# Designing a minibinder against an abasic site processing protein: an annotated walk-through

The target is an abasic site processing protein from Propionibacteriaceae; the sequence shown may be one domain of it.

Target sequence: MCSRYGLDATVEDLTGIFEIDLIGDGVPAPLPEARPTDAVPVVLESEQAPGRRLEAARWNLARPGQKELRRTGPPLINVRAETLAGKFGWAVQRRRCLIPATGYWEWTGPKGARQPYFFQGPDLLAFAGVYSWWRDPAKDDVDPSRWVLTAALLTMDAVDRLATIHDRNPVMLPADAWDDWLDPTALGTQALVEAAVREGRGVAERLDFAPVPRLG

Starting minibinder sequence: MPRRRRTPEEQQAFYDQLAARFARKARELGVAQAALLLIREFDAADEEGLTKEEKAAYRRVLAWLRSQ

Here is the predicted structure of the unmutated complex.
Amino acid sequence: MCSRYGLDATVEDLTGIFEIDLIGDGVPAPLPEARPTDAVPVVLESEQAPGRRLEAARWNLARPGQKELRRTGPPLINVRAETLAGKFGWAVQRRRCLIPATGYWEWTGPKGARQPYFFQGPDLLAFAGVYSWWRDPAKDDVDPSRWVLTAALLTMDAVDRLATIHDRNPVMLPADAWDDWLDPTALGTQALVEAAVREGRGVAERLDFAPVPRLG
Amino acid sequence: MPRRRRTPEEQQAFYDQLAARFARKARELGVAQAALLLIREFDAADEEGLTKEEKAAYRRVLAWLRSQ
Repeated sequence: MCSRYGLDATVEDLTGIFEIDLIGDGVPAPLPEARPTDAVPVVLESEQAPGRRLEAARWNLARPGQKELRRTGPPLINVRAETLAGKFGWAVQRRRCLIPATGYWEWTGPKGARQPYFFQGPDLLAFAGVYSWWRDPAKDDVDPSRWVLTAALLTMDAVDRLATIHDRNPVMLPADAWDDWLDPTALGTQALVEAAVREGRGVAERLDFAPVPRLG
Repeated sequence: MPRRRRTPEEQQAFYDQLAARFARKARELGVAQAALLLIREFDAADEEGLTKEEKAAYRRVLAWLRSQ
């Protein structure tokens, strides 16, 4: 599924687009090619303080009680919207985010000859996502570096046009849906997730995509 | 393990230690950056569950930082 995306926007661009109030340290923007486990920009709000924040998050969602940041097996970079509240309710209830992207890559074709395609819209994309904080057990209880923000993006069944390349696409929210998705005081139920999927269909349907040279 | 309520002295110590850490951050990094770090710690720590008294201490320090 979506495991590679790019972001041409600067921190200043993102601040304007998303109306950011607070900017965290080390936000990696622009980010020409984001890969699983990279630090990536995320937009979030939390109940603890008013204001929309732009933060750096590791693209590999950590589960509650996870002992090591790196998991055995594949990193948790995306979550299926269809089962999100059941499997990741601990995150989606109040820890929702947006992940900005200029566009993303998907591969299709036979093993050993896969063709990458790049998907992009007329405007900057905002993937719906969820976040969680991971606590490093090797750090003492006053070390601020003991907390690592982690995130994963949501996927849905691909809209018809995109399904010719891959059977899933990211949930990409239009700007008028960002406030509701980010609102930490609204309980994240499966109904809220399904509404986000419906809002994202129009964005997915308007994407352009084309084959591109292999990334390497 | 069940959490017992802190005595007033223990709660004051919790607040004092938190305030001292973030007053130092404000001197080192500026008030705006210290407030951001406090918000991040508050968010992160509450994933593990903070008591009402601990949340109150975080809110009190945040209010103090923002009044600077």

Nothing here was tested at the bench: the structures, and every effect on binding, are a model's predictions.

## 1. Trial 1: E41R

The first baseline is the starting design. Its E41 sits in the binder's second helix and forms a salt bridge with the target's R146. The mutation E41R replaces this negative side chain with a longer, positive one.

Of the two, the baseline and the E41R variant, the predicted better binder of the target is the baseline, which therefore stays.

The model gives R41 no reliable placement, so its new contacts can't be read. A likely reason for the loss is charge: arginine can't pair with R146 and would tend to repel it.

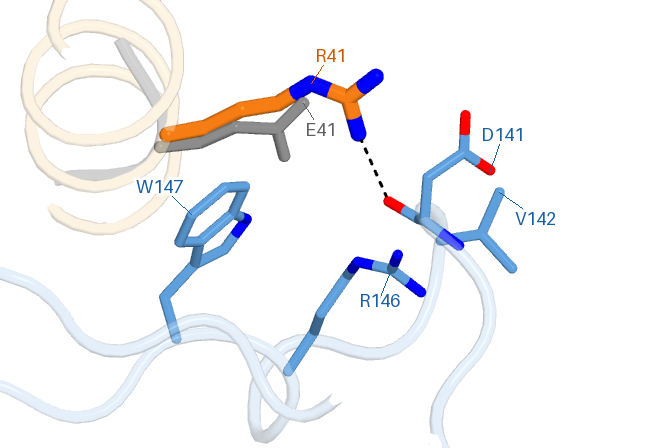
Close-up of E41R, with the old side chain in gray, the new one in orange and the target's D141, V142, R146 and W147 in blue. Each close-up shows one of several predicted models, with close polar atoms joined by dashes; a bond that most other predictions lack is treated as absent in the text.

## 2. Trial 2: A44Y

A44, also in the second helix, is a small residue packed against two large aromatic residues of the target, W133 and W147. A44Y puts a bulky aromatic ring in its place.

In the computed complex, the A44Y variant binds less favorably than the baseline, and the baseline is unchanged.

Y44 has no dependable modelled position. Size is the probable problem: an alanine that already touches both tryptophans may leave little room for a tyrosine.

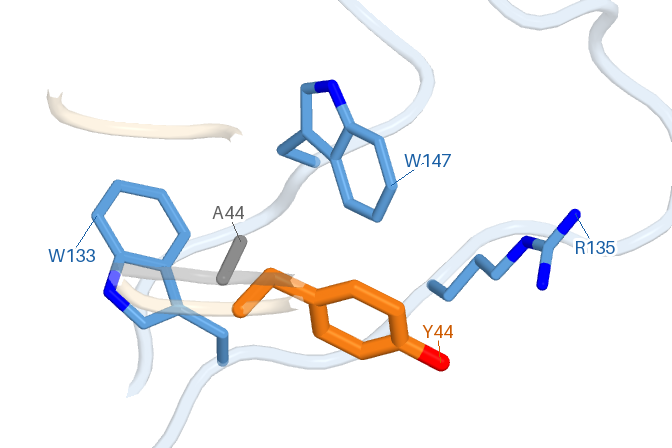
Close-up of A44Y, showing the target's W133, R135 and W147.

## 3. Trial 3: F42Q

F42, in the same helix, lays its aromatic ring against the target's Q48. F42Q swaps the ring for a polar amide.

An annotation for F42Q would read: predicted, probably a worse binder. The baseline stays.

Q42 still packs against Q48. Nearby, the backbone of the binder's D43 gains an H-bond to the target's R95, while D43 loses its packing on Q48. The likeliest cost is hydrophobic surface, since glutamine covers its neighbor with a smaller, more polar group than phenylalanine does.

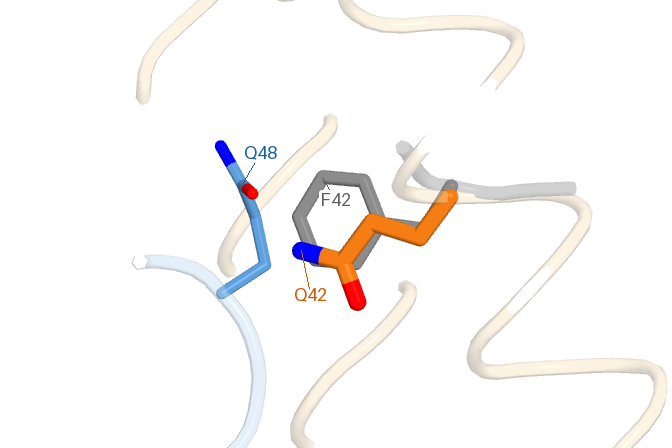
Close-up of F42Q, showing the target's Q48.

## 4. Trial 4: L62Y

L62 lies in the third helix, at the margin of the interface, where it only grazes the target's Q48 and A49. L62Y introduces a larger side chain that is aromatic and carries a hydroxyl.

Honestly, the L62Y mutant looks like a step backward in the predictions, so L62 remains in the baseline.

The model can't settle on a position for Y62, and the contacts therefore don't explain the result. The added bulk may fit poorly at this edge, but that is only a guess.

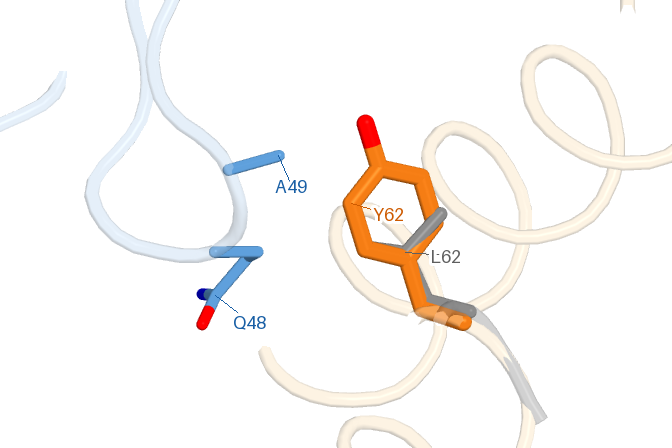
Close-up of L62Y, showing the target's Q48 and A49.

## 5. Trial 5: A44G

This trial returns to A44, which packs on the target's W133 and W147. A44G removes the methyl group, leaving no side chain beyond hydrogen.

In the A44G variant, the binder's predicted hold on the target is stronger. The mutation is kept, and the baseline now carries G44.

G44 makes only slight contact with the two tryptophans. Elsewhere, R40 no longer packs on E55, and the salt bridge from E41 to R146 disappears. A gain despite fewer contacts suggests that space is tight here, which also fits the poor prediction for tyrosine.

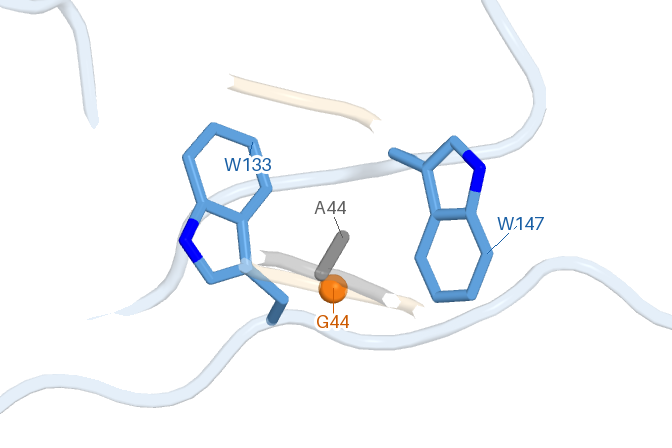
Close-up of A44G, showing the target's W133 and W147.

## 6. Trial 6: E47Y

E47 is a busy residue of the second helix. It packs on the target's R95, S132 and W133, forms a salt bridge with R95, and H-bonds to S132 and to the backbone of W133. E47Y trades its negative charge for an aromatic ring.

If the binder takes on E47Y, its engagement with the target will likely be impaired, according to the model. The baseline keeps E47.

Y47 packs on the same three residues but makes none of the polar contacts. Their loss is the plausible reason, and it evidently outweighs some gains elsewhere, including a restored salt bridge between E41 and R146.

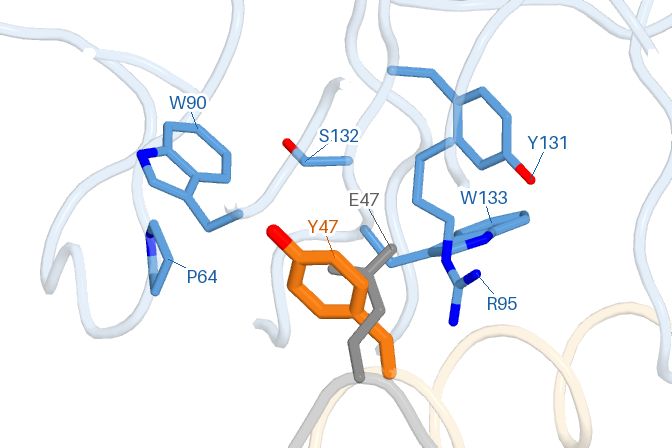
Close-up of E47Y, showing the target's P64, W90, R95, Y131, S132 and W133.

## 7. Trial 7: R40L

R40, in the second helix, forms salt bridges with the target's D25 and E55 and packs on W133. R40L keeps a hydrophobic side chain but removes the positive charge.

Of the two, the baseline and the R40L variant, the predicted better binder is the baseline, by a wide margin. R40 stays.

L40 has no trustworthy placement in the model. The probable reason is that leucine can't form a salt bridge, which leaves two acidic target residues without their positive partner.

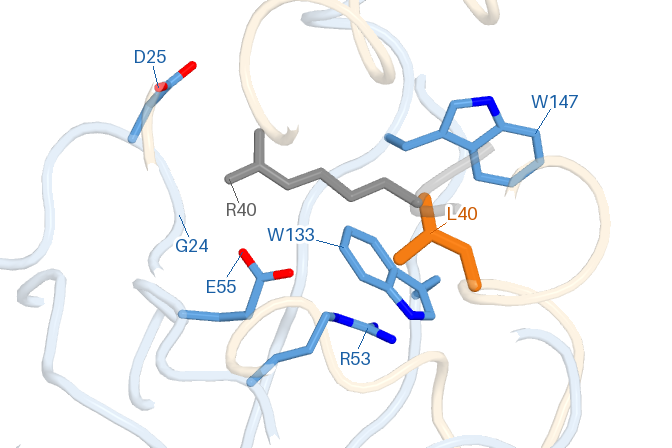
Close-up of R40L, the variant laid onto the earlier design's pose, showing the target's G24, D25, R53, E55, W133 and W147.

## 8. Trial 8: E47Q

Position 47 comes up again, with E47 still holding R95, S132 and W133 through packing, a salt bridge and H-bonds. E47Q retains much of the shape and polarity but drops the charge.

In the computed complex, the E47Q variant binds more favorably than the baseline. The mutation is kept, so the baseline now has G44 and Q47.

Q47 packs on the same residues, H-bonds to R95 and keeps its H-bond to the backbone of W133. The salt bridge with R95 is gone. Perhaps a neutral amide is easier to bury than a full charge while still satisfying polar neighbors; tyrosine, also neutral, lost those H-bonds.

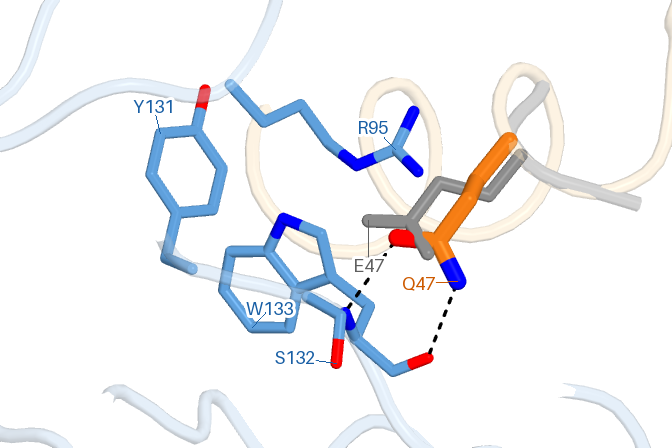
Close-up of E47Q, showing the target's R95, Y131, S132 and W133.

## 9. Trial 9: A45Y

A45, in the second helix, makes only faint contact with the target's W147. A45Y offers a large aromatic side chain with a polar tip.

An annotation for A45Y would read: predicted, probably a neutral change. It is not carried forward.

Y45 packs on W147 and H-bonds to R146 and to the backbone of D141. Meanwhile, the binder's R21 loses its H-bond to the backbone of V142, and K25 loses its packing on P144. The new contacts may simply be offset by those losses in the first helix.

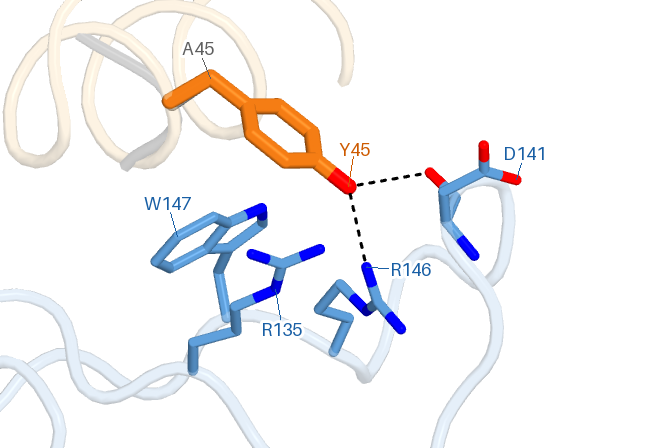
Close-up of A45Y, showing the target's R135, D141, R146 and W147.

## 10. Trial 10: D43P

D43, in the second helix, forms a salt bridge with the target's R53, H-bonds to S46 and packs on W133. D43P replaces the acid with a rigid, uncharged ring.

Honestly, the D43P mutant looks like a large step backward in the predictions. D43 remains in the baseline.

P43 can't be placed with confidence. Proline can neither pair with R53 nor readily fit within a helix, so lost charge and a disturbed helix are both plausible causes. This trial can't separate them.

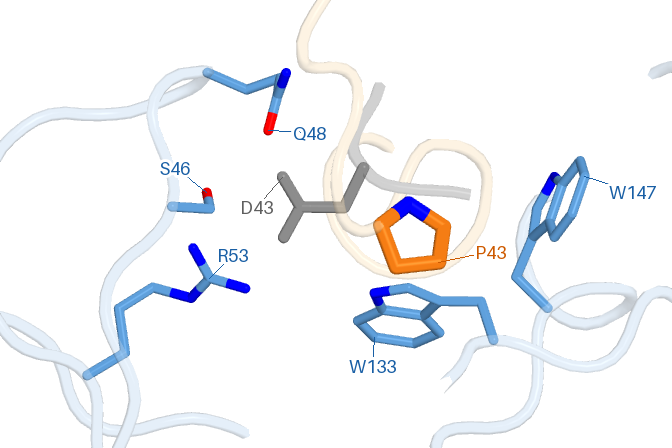
Close-up of D43P, the variant laid onto the earlier design's pose, showing the target's S46, Q48, R53, W133 and W147.

## 11. Trial 11: E41S

In the current baseline, E41 packs on the target's W147 and no longer has its salt bridge with R146. E41S substitutes a short, neutral, polar side chain.

In the E41S variant, the binder's predicted hold on the target is stronger. The mutation is kept, and the baseline now has S41, G44 and Q47.

S41 itself only brushes P144 and W147. At the other end of the interface, the binder's R6 gains a salt bridge with D141, and F14 and Q17 now pack on V142. A smaller residue at 41 may let the first helix and the loop before it settle closer, though the contacts don't prove this.

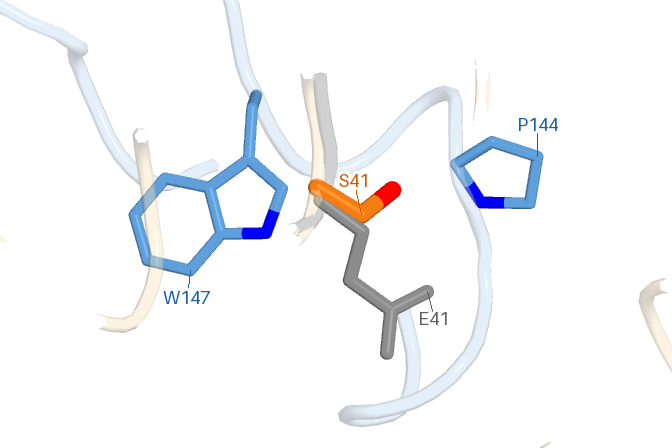
Close-up of E41S, showing the target's P144 and W147.

## 12. Trial 12: Q47Y

Q47 now packs on the target's R95, S132 and W133 and H-bonds to the backbone of W133. Q47Y tests tyrosine here again, this time against glutamine.

If the binder takes on Q47Y, its engagement with the target will likely be impaired, the model suggests. Q47 stays.

Y47 keeps the packing but loses the H-bond to W133's backbone, as it did when it replaced glutamate. That missing bond is a reasonable explanation. New contacts from A45, E48 and R59 don't make up for it.

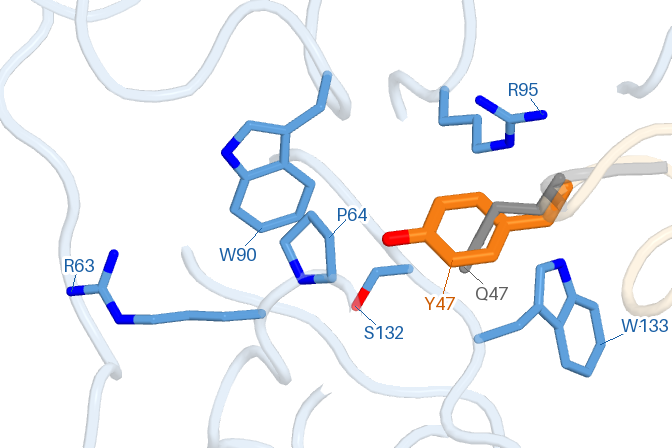
Close-up of Q47Y, showing the target's R63, P64, W90, R95, S132 and W133.

## 13. Trial 13: D46E

D46, in the second helix, packs on the target's Q48 and H-bonds to it. D46E keeps the negative charge and lengthens the side chain.

Of the two, the baseline and the D46E variant, the predicted better binder is neither. The baseline keeps D46.

E46 still packs on Q48 but loses the H-bond. That bond seems to contribute little, perhaps because the acid's character and its packing are preserved.

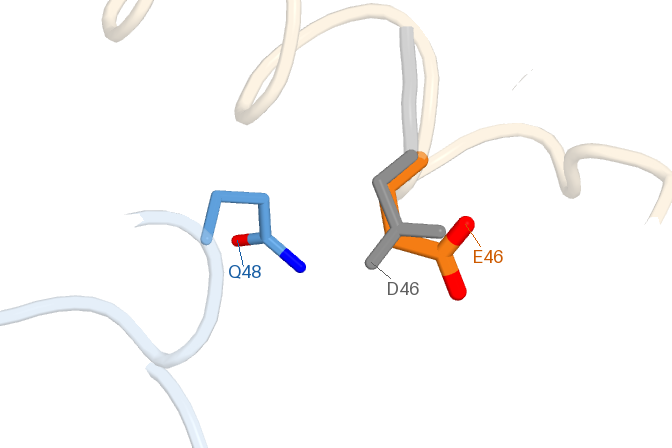
Close-up of D46E, showing the target's Q48.

## 14. Trial 14: K25L

K25, in the first helix, packs on the target's P144. K25L exchanges a long, charged side chain for a hydrophobic one.

In the computed complex, the K25L variant binds about as favorably as the baseline, which is left as it was.

L25 packs on P144 just as K25 did. Proline offers no charge to pair with, so lysine's charge probably adds little here.

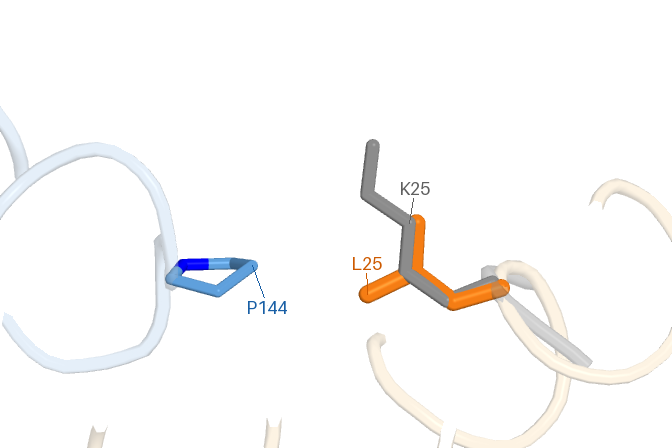
Close-up of K25L, showing the target's P144.

## 15. Trial 15: R6K

R6 lies in the loop before the first helix and forms a salt bridge with the target's D141. R6K preserves the positive charge on a different side chain.

An annotation for R6K would read: predicted, probably a neutral change. R6 stays in the baseline.

K6 makes no lasting contact with the target, so the salt bridge is lost at no visible cost. It is probably a minor contributor.

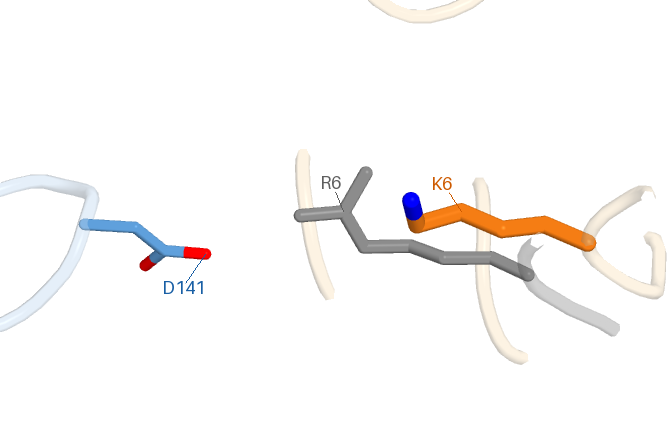
Close-up of R6K, showing the target's D141.

## 16. Trial 16: K25N

K25 still packs on the target's P144. K25N shortens the side chain and makes it neutral but polar.

Honestly, the K25N mutant looks like a wash in the predictions, and K25 is retained.

N25 barely reaches P144, and the binder's L36 also loses its packing on L22. With leucine equally neutral here, position 25 appears tolerant, and its contact with P144 dispensable.

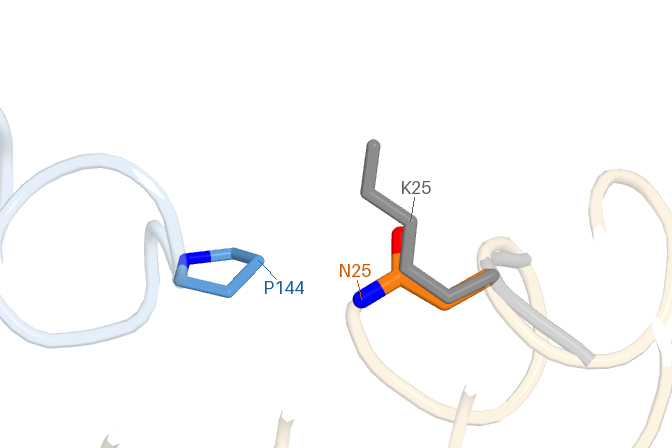
Close-up of K25N, showing the target's P144.

## 17. Trial 17: R40P

R40 forms a salt bridge with the target's E55 and packs on E55 and W133. R40P removes the charge and places a proline within the second helix.

In the R40P variant, the binder's predicted hold on the target is far weaker. The baseline keeps R40.

P40 has no stable contact with the target, and the whole binder shifts to a different pose. The salt bridge from E48 to R135 is lost too. Loss of R40's charge is a likely cause, as with leucine, though proline may also disrupt the helix.

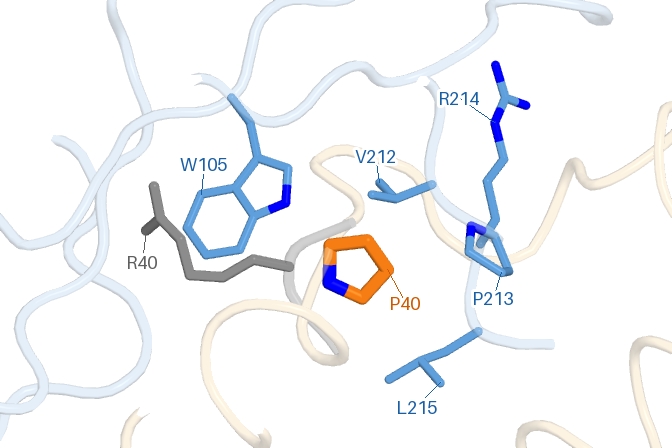
Close-up of R40P, the old binder laid onto the new pose, showing the target's W105, V212, P213, R214 and L215.

## The final design

The overall best design is the last baseline, which carries E41S/A44G/E47Q. It is predicted to bind far better than the starting design.

Final minibinder sequence: MPRRRRTPEEQQAFYDQLAARFARKARELGVAQAALLLIRSFDGADQEGLTKEEKAAYRRVLAWLRSQ

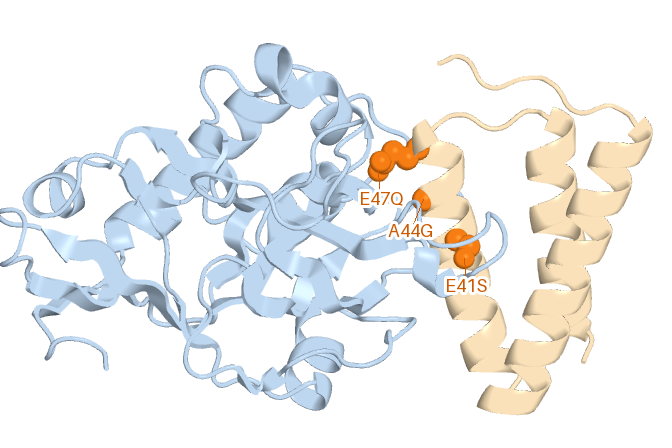
The whole final complex, with the target in pale blue, the binder in pale orange and the side chains that differ from the start as orange spheres.

## What this target wants from a binder

The predictions favor a second helix that carries most of the interface and matches the target's charges. Position 40 should be arginine, facing E55; both replacements tried there are far worse. Position 43 favors aspartate, facing R53 and S46, although only proline was tested against it. Position 42 favors an aromatic residue over glutamine beside Q48.

Position 47 wants a neutral, polar side chain that can pack near R95 and W133 and H-bond to W133's backbone. Glutamine is predicted to beat glutamate, and tyrosine falls short of both.

Beside W133 and W147, small is better: glycine at 44 and serine at 41. Avoid tyrosine at 44 and arginine at 41, where R146 is close by.

The edges are more forgiving. Positions 6, 25, 45 and 46 tolerate the changes tried, so contacts there are poor guides to predicted affinity. Position 62 is an exception, since tyrosine there is predicted to hurt. The broader lesson is that more contacts need not mean better predicted binding: A44G improves the prediction while touching less.